The target was the host attachment protein from a Deltaproteobacteria bacterium.

Target sequence: MEKNIGLWVDHSKAYLVTLKAKSETRTRFDAEIDSERTASYGSADRSPEKKVERRRINQLKEWYSELIKAISSADRIYIFGPGKAKNELLIAIEEDEAIASKVVGVEAADAMTENQMAARVRSFYGKEDSMTVPAYRRPPGA

Starting minibinder sequence: QPEDDERRAIRAASRLLRFIFRQFRRYFAGDPEIERIFGRLFRRALLLLSYMEDEYRRRRRRQ

Nothing here was measured: every structure and every effect on binding is a computed prediction.

## Mutant 1: positions 40 and 43

After we changed the binder's arginine 40 to histidine and arginine 43 to glutamate, predicted binding was worse than that of our first reference, the starting design. The mutant could not be placed reliably on the target.

Both positions lay in the binder's second helix. Arg40 had only grazed the target's Glu94 and Glu97. Arg43 had formed salt bridges with both and a hydrogen bond to the backbone of Ala100. A negative charge facing those glutamates was the likely problem, although the paired mutations left that unproven. We kept neither.

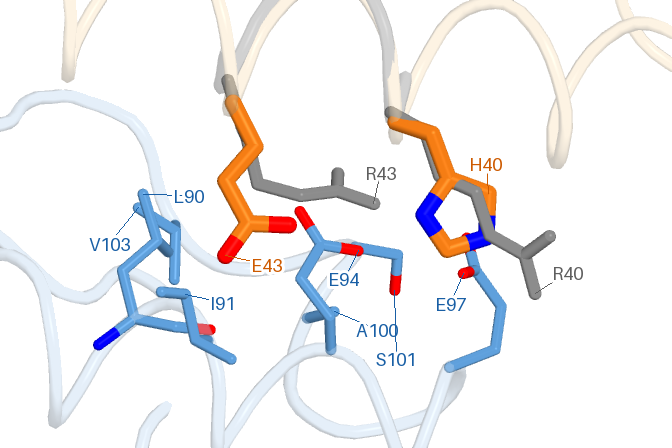
Arginine 40 to histidine and arginine 43 to glutamate, laid onto the earlier design's pose near the target's Glu94, Glu97 and Ala100, with old side chains gray, new ones orange and target residues blue. Dashes in these pictures mark polar contacts in a single prediction; the text follows the consensus of the predictions, so the two can differ.

## Mutant 2: positions 15 and 21

Arginine 15 to phenylalanine with phenylalanine 21 to tyrosine, both in the first helix, gave what was likely a better binder than the reference.

Arg15 had hardly reached the target's Met131, whereas Phe15 packed against it, and an aromatic ring suits methionine's greasy side chain. Tyr21 brushed the target's Ser101, where Phe21 had made no lasting contact. The binder's Arg25 also gained a hydrogen bond to that serine's backbone. The methionine packing was a plausible explanation, but we could not divide the credit. Both mutations entered the reference.

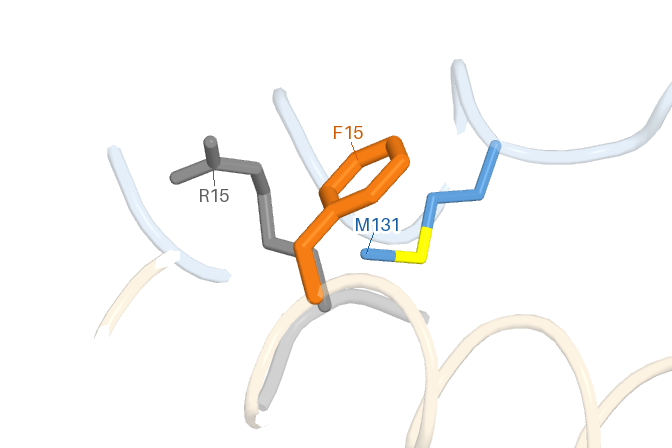
Arginine 15 to phenylalanine, shown with the target's Met131.

## Mutant 3: position 42

The phenylalanine 42 to histidine mutant probably bound the target worse.

From the second helix, Phe42 had rested against the target's Val104, in a loop. His42 gave that up and only skimmed Val103. Histidine is smaller and more polar, so it presumably made a poorer partner for these valines. New contacts appeared farther along the helix, including a hydrogen bond from the binder's Asp54 to the target's Asn87, but evidently did not compensate. Phe42 stayed.

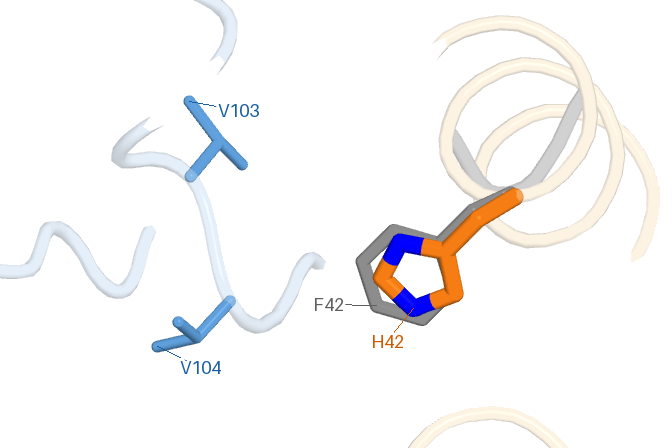
Phenylalanine 42 to histidine, shown with the target's Val103 and Val104.

## Mutant 4: position 14

When we took serine 14 to glutamine, the binder ended up stronger in the prediction.

Ser14, in the first helix, had just touched Glu107 on a target strand. The longer glutamine reached Val106 too, but both contacts were faint and explained little. The benefit may have been indirect: the binder's Arg11 gained a salt bridge to Glu107, its Leu47 packed against Ile91, and its Glu53 hydrogen-bonded to the backbone of Ala108, while some other packing was lost. Gln14 joined the reference.

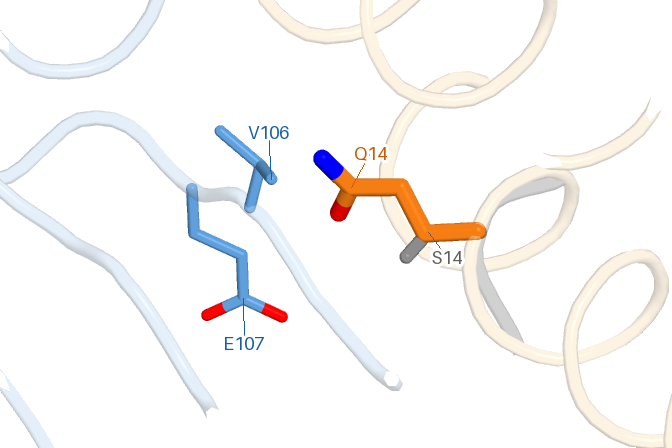
Serine 14 to glutamine, shown with the target's Val106 and Glu107.

## Mutant 5: position 42

With Gln14 now in place, binding after phenylalanine 42 to histidine was computed to be worse than that of the reference.

Packing on the target's Val104 again gave way to glancing contact with the valines. The binder's Arg18 also lost its salt bridge to Glu107, and its Arg43 lost its bonds to Glu94 and the Ala100 backbone. That suggested the phenylalanine helped seat both helices, and we retained it.

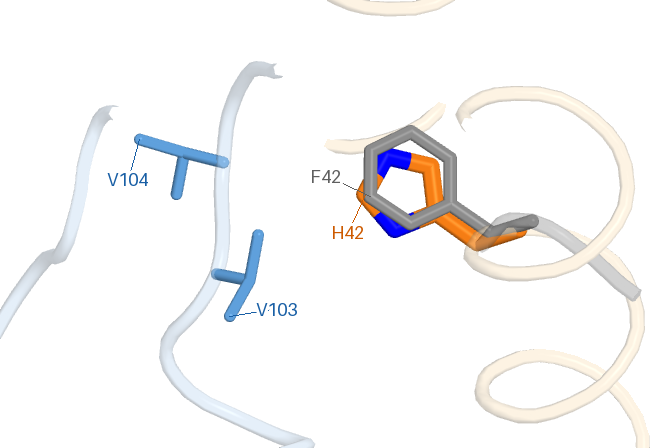
Phenylalanine 42 to histidine, beside the target's Val103 and Val104.

## Mutant 6: positions 47 and 50

Leucine 47 to asparagine with serine 50 to tyrosine likely made a far poorer binder, and no dependable bound arrangement emerged.

These second-helix residues had faced a target helix. Leu47 had nestled against Asn87, Leu90 and Ile91, and Ser50 had hydrogen-bonded to Asn87. Asparagine would offer little to that largely hydrophobic patch, while tyrosine might be too bulky for the serine's space. Either or both could have been responsible, and both were dropped.

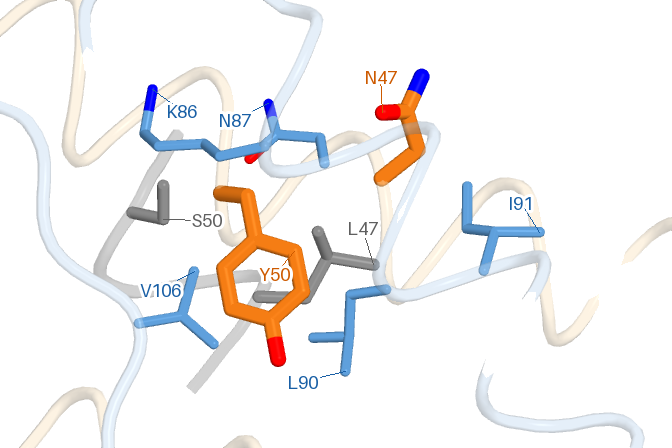
Leucine 47 to asparagine and serine 50 to tyrosine, shown with the target's Asn87, Leu90, Ile91 and Val106.

## Mutant 7: position 53

The glutamate 53 to glutamine mutant probably bound the target better.

Both side chains, late in the second helix, packed on the target's Ala108 and hydrogen-bonded to its backbone, so the contacts did not explain the difference. Charge might have. Glutamine keeps nearly the same shape while removing a negative charge from the neighborhood of the target's Glu107 and Asp110. We carried Gln53 forward.

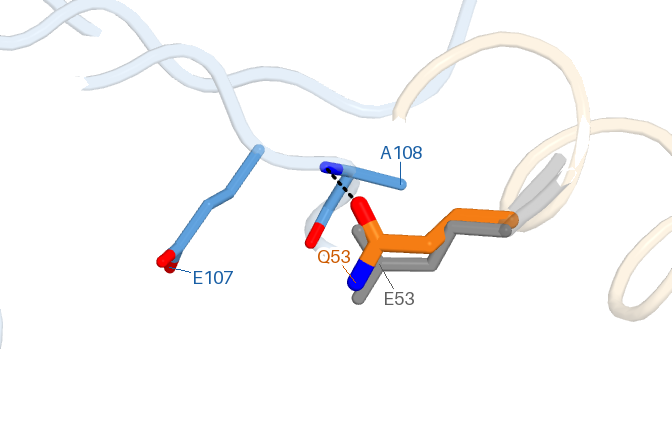
Glutamate 53 to glutamine, shown with the target's Glu107 and Ala108.

## Mutant 8: position 49

Switching leucine 49 to isoleucine left us with a weaker binder, as modelled.

Neither residue made lasting contact with the target, so the interface offered no explanation. Isoleucine branches close to the backbone and is less comfortable in a helix, so it may have disturbed the second helix or the binder's own packing. We kept leucine.

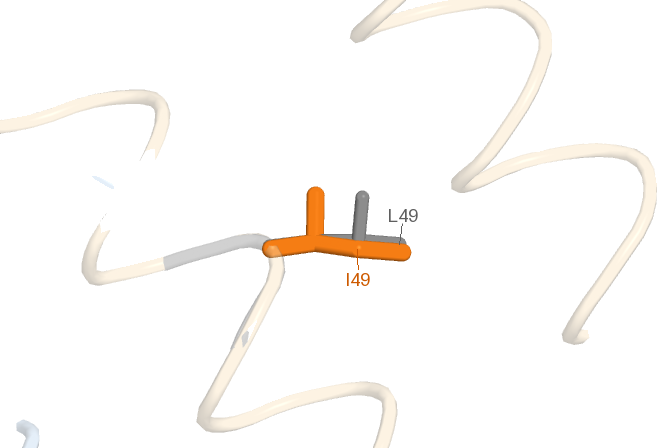
Leucine 49 to isoleucine, with no target residue near enough to draw.

## Mutant 9: positions 39 and 42

After glycine 39 to serine and phenylalanine 42 to histidine, predicted binding was far worse than that of the reference.

Ser39, in the second helix, made a hydrogen bond to the target's Glu97 that glycine had not. But His42 again lost the packing on Val104, and the binder's Arg18 and Arg43 lost their bonds to Glu107 and the Ala100 backbone, respectively. Given its history, histidine was the main suspect, and the new hydrogen bond did not rescue the mutant. Neither mutation was kept.

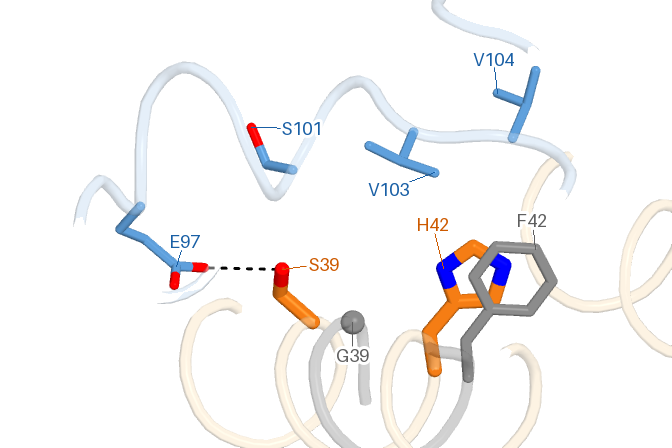
Glycine 39 to serine and phenylalanine 42 to histidine, shown with the target's Glu97, Ser101, Val103 and Val104.

## Mutant 10: position 57

Arginine 57 to lysine gave a binder that was likely on par with the reference.

Near the end of the second helix, Arg57 had packed on the target's Ala108 and formed a salt bridge with Asp110. Lysine lost the packing but kept the bridge, suggesting that a long, positively charged side chain was enough here. With nothing gained, Arg57 remained.

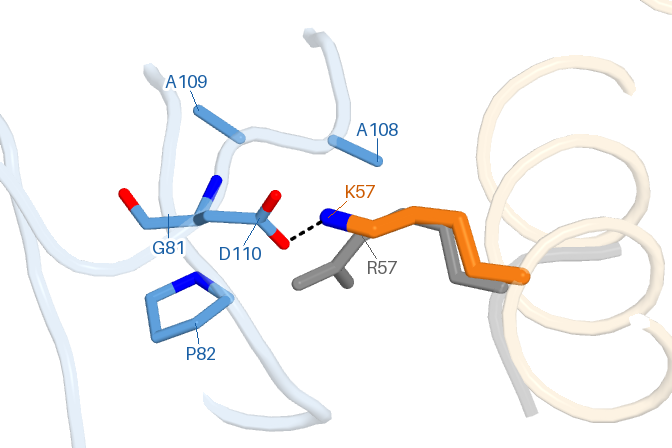
Arginine 57 to lysine, shown with the target's Ala108 and Asp110.

## Mutant 11: positions 30 and 42

The mutant combining glycine 30 to valine with phenylalanine 42 to histidine probably bound far worse.

Position 30, in the loop between the binder's helices, had no stable target contact with either residue. His42 once more only skimmed the target's valines, and the salt bridge from the binder's Arg18 to Glu107 disappeared. Valine might have strained the loop, but we could not separate that from the histidine's effect. We discarded both.

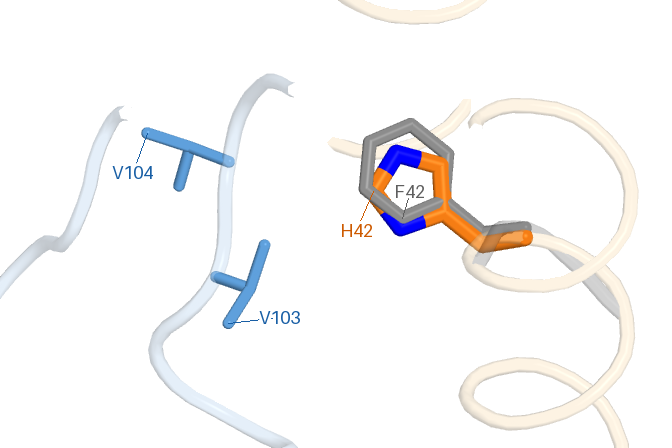
Phenylalanine 42 to histidine in the double mutant, shown with the target's Val103 and Val104.

## Mutant 12: positions 42 and 57

When we paired phenylalanine 42 to histidine with arginine 57 to lysine, the binder was predicted to end up much weaker.

This time Lys57 preserved both the packing on the target's Ala108 and the salt bridge to Asp110, while His42 surrendered the packing on Val104. Since lysine alone had been tolerated, the evidence pointed to histidine. The reference stood.

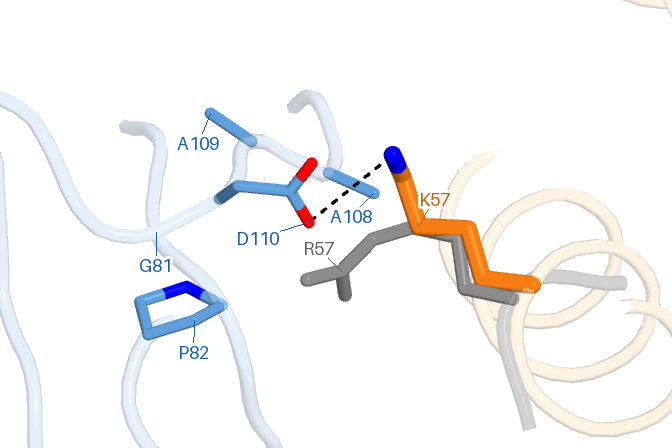
Arginine 57 to lysine in the double mutant, shown with the target's Ala108 and Asp110.

## Mutant 13: positions 23 and 39

Following glutamine 23 to leucine and glycine 39 to serine, computed binding was on par with that of the reference.

Gln23, in the first helix, had grazed the target's Met131. Leu23 packed on Val133, and the binder's Phe19 and Arg26 gained packing on that same loop. Ser39, unlike glycine, lightly touched the target's Ser101. The extra hydrophobic contact brought no net benefit, perhaps because this loop near the target's chain end was mobile. Neither mutation was adopted.

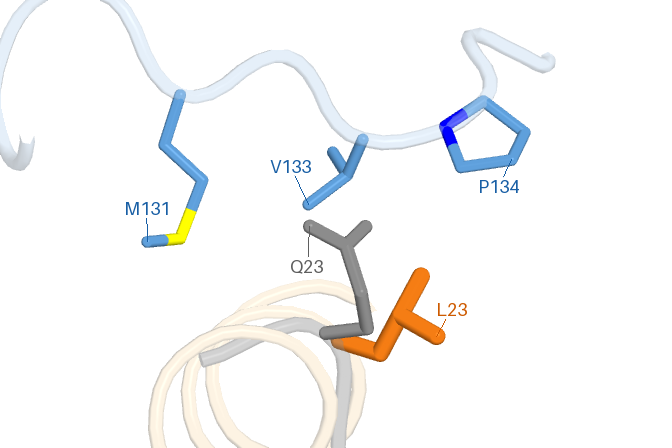
Glutamine 23 to leucine, shown with the target's Met131, Val133 and Pro134.

## Mutant 14: position 42

Phenylalanine 42 to histidine, made alone in the current reference, likely produced a far poorer binder.

The packing on the target's Val104 went, along with the contacts from the binder's Arg18 to Glu107 and from its Arg36 to Glu97. Histidine by itself was therefore enough to account for the large predicted losses in the double mutants that contained it. Phe42 stayed.

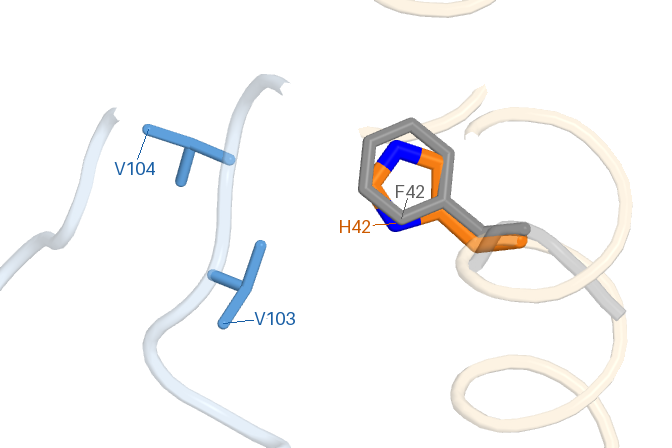
Phenylalanine 42 to histidine, next to the target's Val103 and Val104.

## Mutant 15: position 40

The arginine 40 to lysine mutant probably bound the target about equally well.

In this reference, Arg40 formed a salt bridge with the target's Glu97, whereas Lys40 only brushed Glu94 and Glu97. That particular bridge seemed dispensable, at least while a positive charge remained near the acidic patch. We left arginine in place.

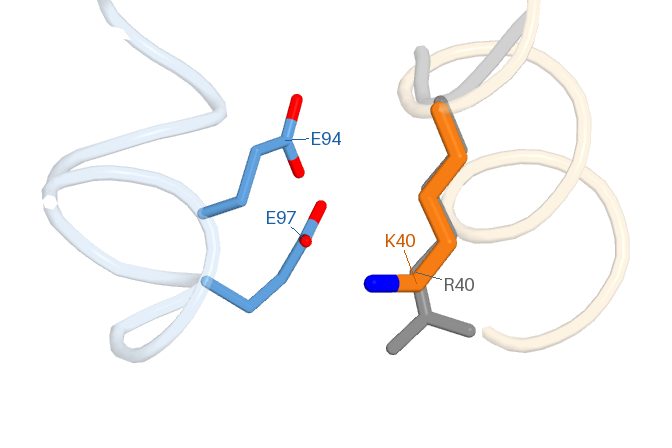
Arginine 40 to lysine, shown with the target's Glu94 and Glu97.

## Mutant 16: positions 25 and 26

With arginine 25 to glutamate and arginine 26 to valine, the binder was expected to bind much like the reference.

At the end of the first helix, Arg25 had hydrogen-bonded to the backbone of the target's Ser101, and Arg26 had just reached Val133. Neither replacement held any contact. These were apparently peripheral interactions, perhaps easily replaced by water. The mutations were not retained.

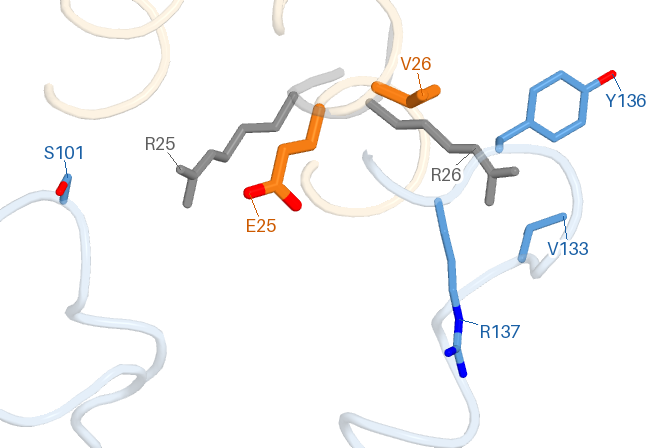
Arginine 25 to glutamate and arginine 26 to valine, shown with the target's Ser101 and Val133.

## Mutant 17: position 41

After leucine 41 to glutamate, predicted binding was on par with that of the reference.

Neither side chain engaged the target in a lasting way. Although next to Phe42 in the binder's sequence, position 41 presumably pointed away from the interface and could accommodate a charge. We kept leucine.

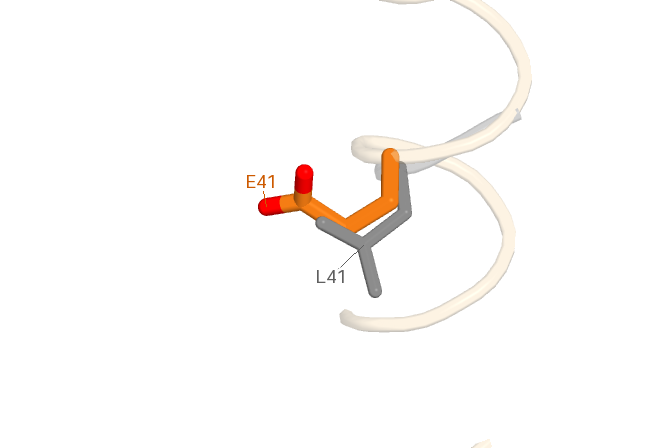
Leucine 41 to glutamate, with no target residue close enough to show.

## The design and its target

The best design carried serine 14 to glutamine, arginine 15 to phenylalanine, phenylalanine 21 to tyrosine and glutamate 53 to glutamine. It was predicted to bind far better than the starting design, with a confidently modelled interface.

Final sequence: QPEDDERRAIRAAQFLLRFIYRQFRRYFAGDPEIERIFGRLFRRALLLLSYMQDEYRRRRRRQ

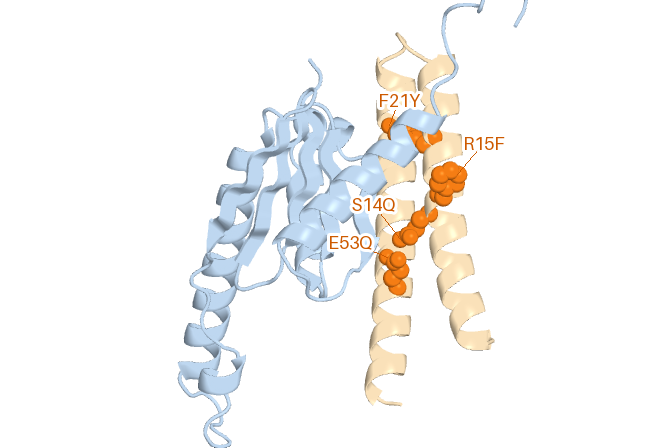
The final complex, with the target pale blue, the binder pale orange and the side chains that differ from the start as orange spheres.

So what did this target want? The predictions favored hydrophobic side chains against its hydrophobic patches. The clearest case was the binder's Phe42 on Val104. Leu47 on Leu90 and Ile91, and Phe15 alongside Phe19 on Met131, fitted the same picture, although positions 15 and 47 were only changed in pairs and position 19 was never varied.

Around that packing, the favored design met the target's acidic residues with positive charges: Arg43 at Glu94, Arg18 at Glu107 and Glu128, Arg22 at Glu128, and Arg57, for which lysine also served, at Asp110. It placed a small polar residue at position 50, facing the target's Asn87, and neutral glutamines at positions 14 and 53, near its Glu107.

The predictions argued against histidine at binder position 42 and isoleucine at 49. From paired mutations, they also cautioned against an acid at 43 together with histidine at 40, and a polar residue at 47 together with a bulky one at 50. Changes at 23, 25, 26 and 41 made little net difference, so the predictions favored protecting the central packing and matching the surrounding charges over adding contacts at the rim.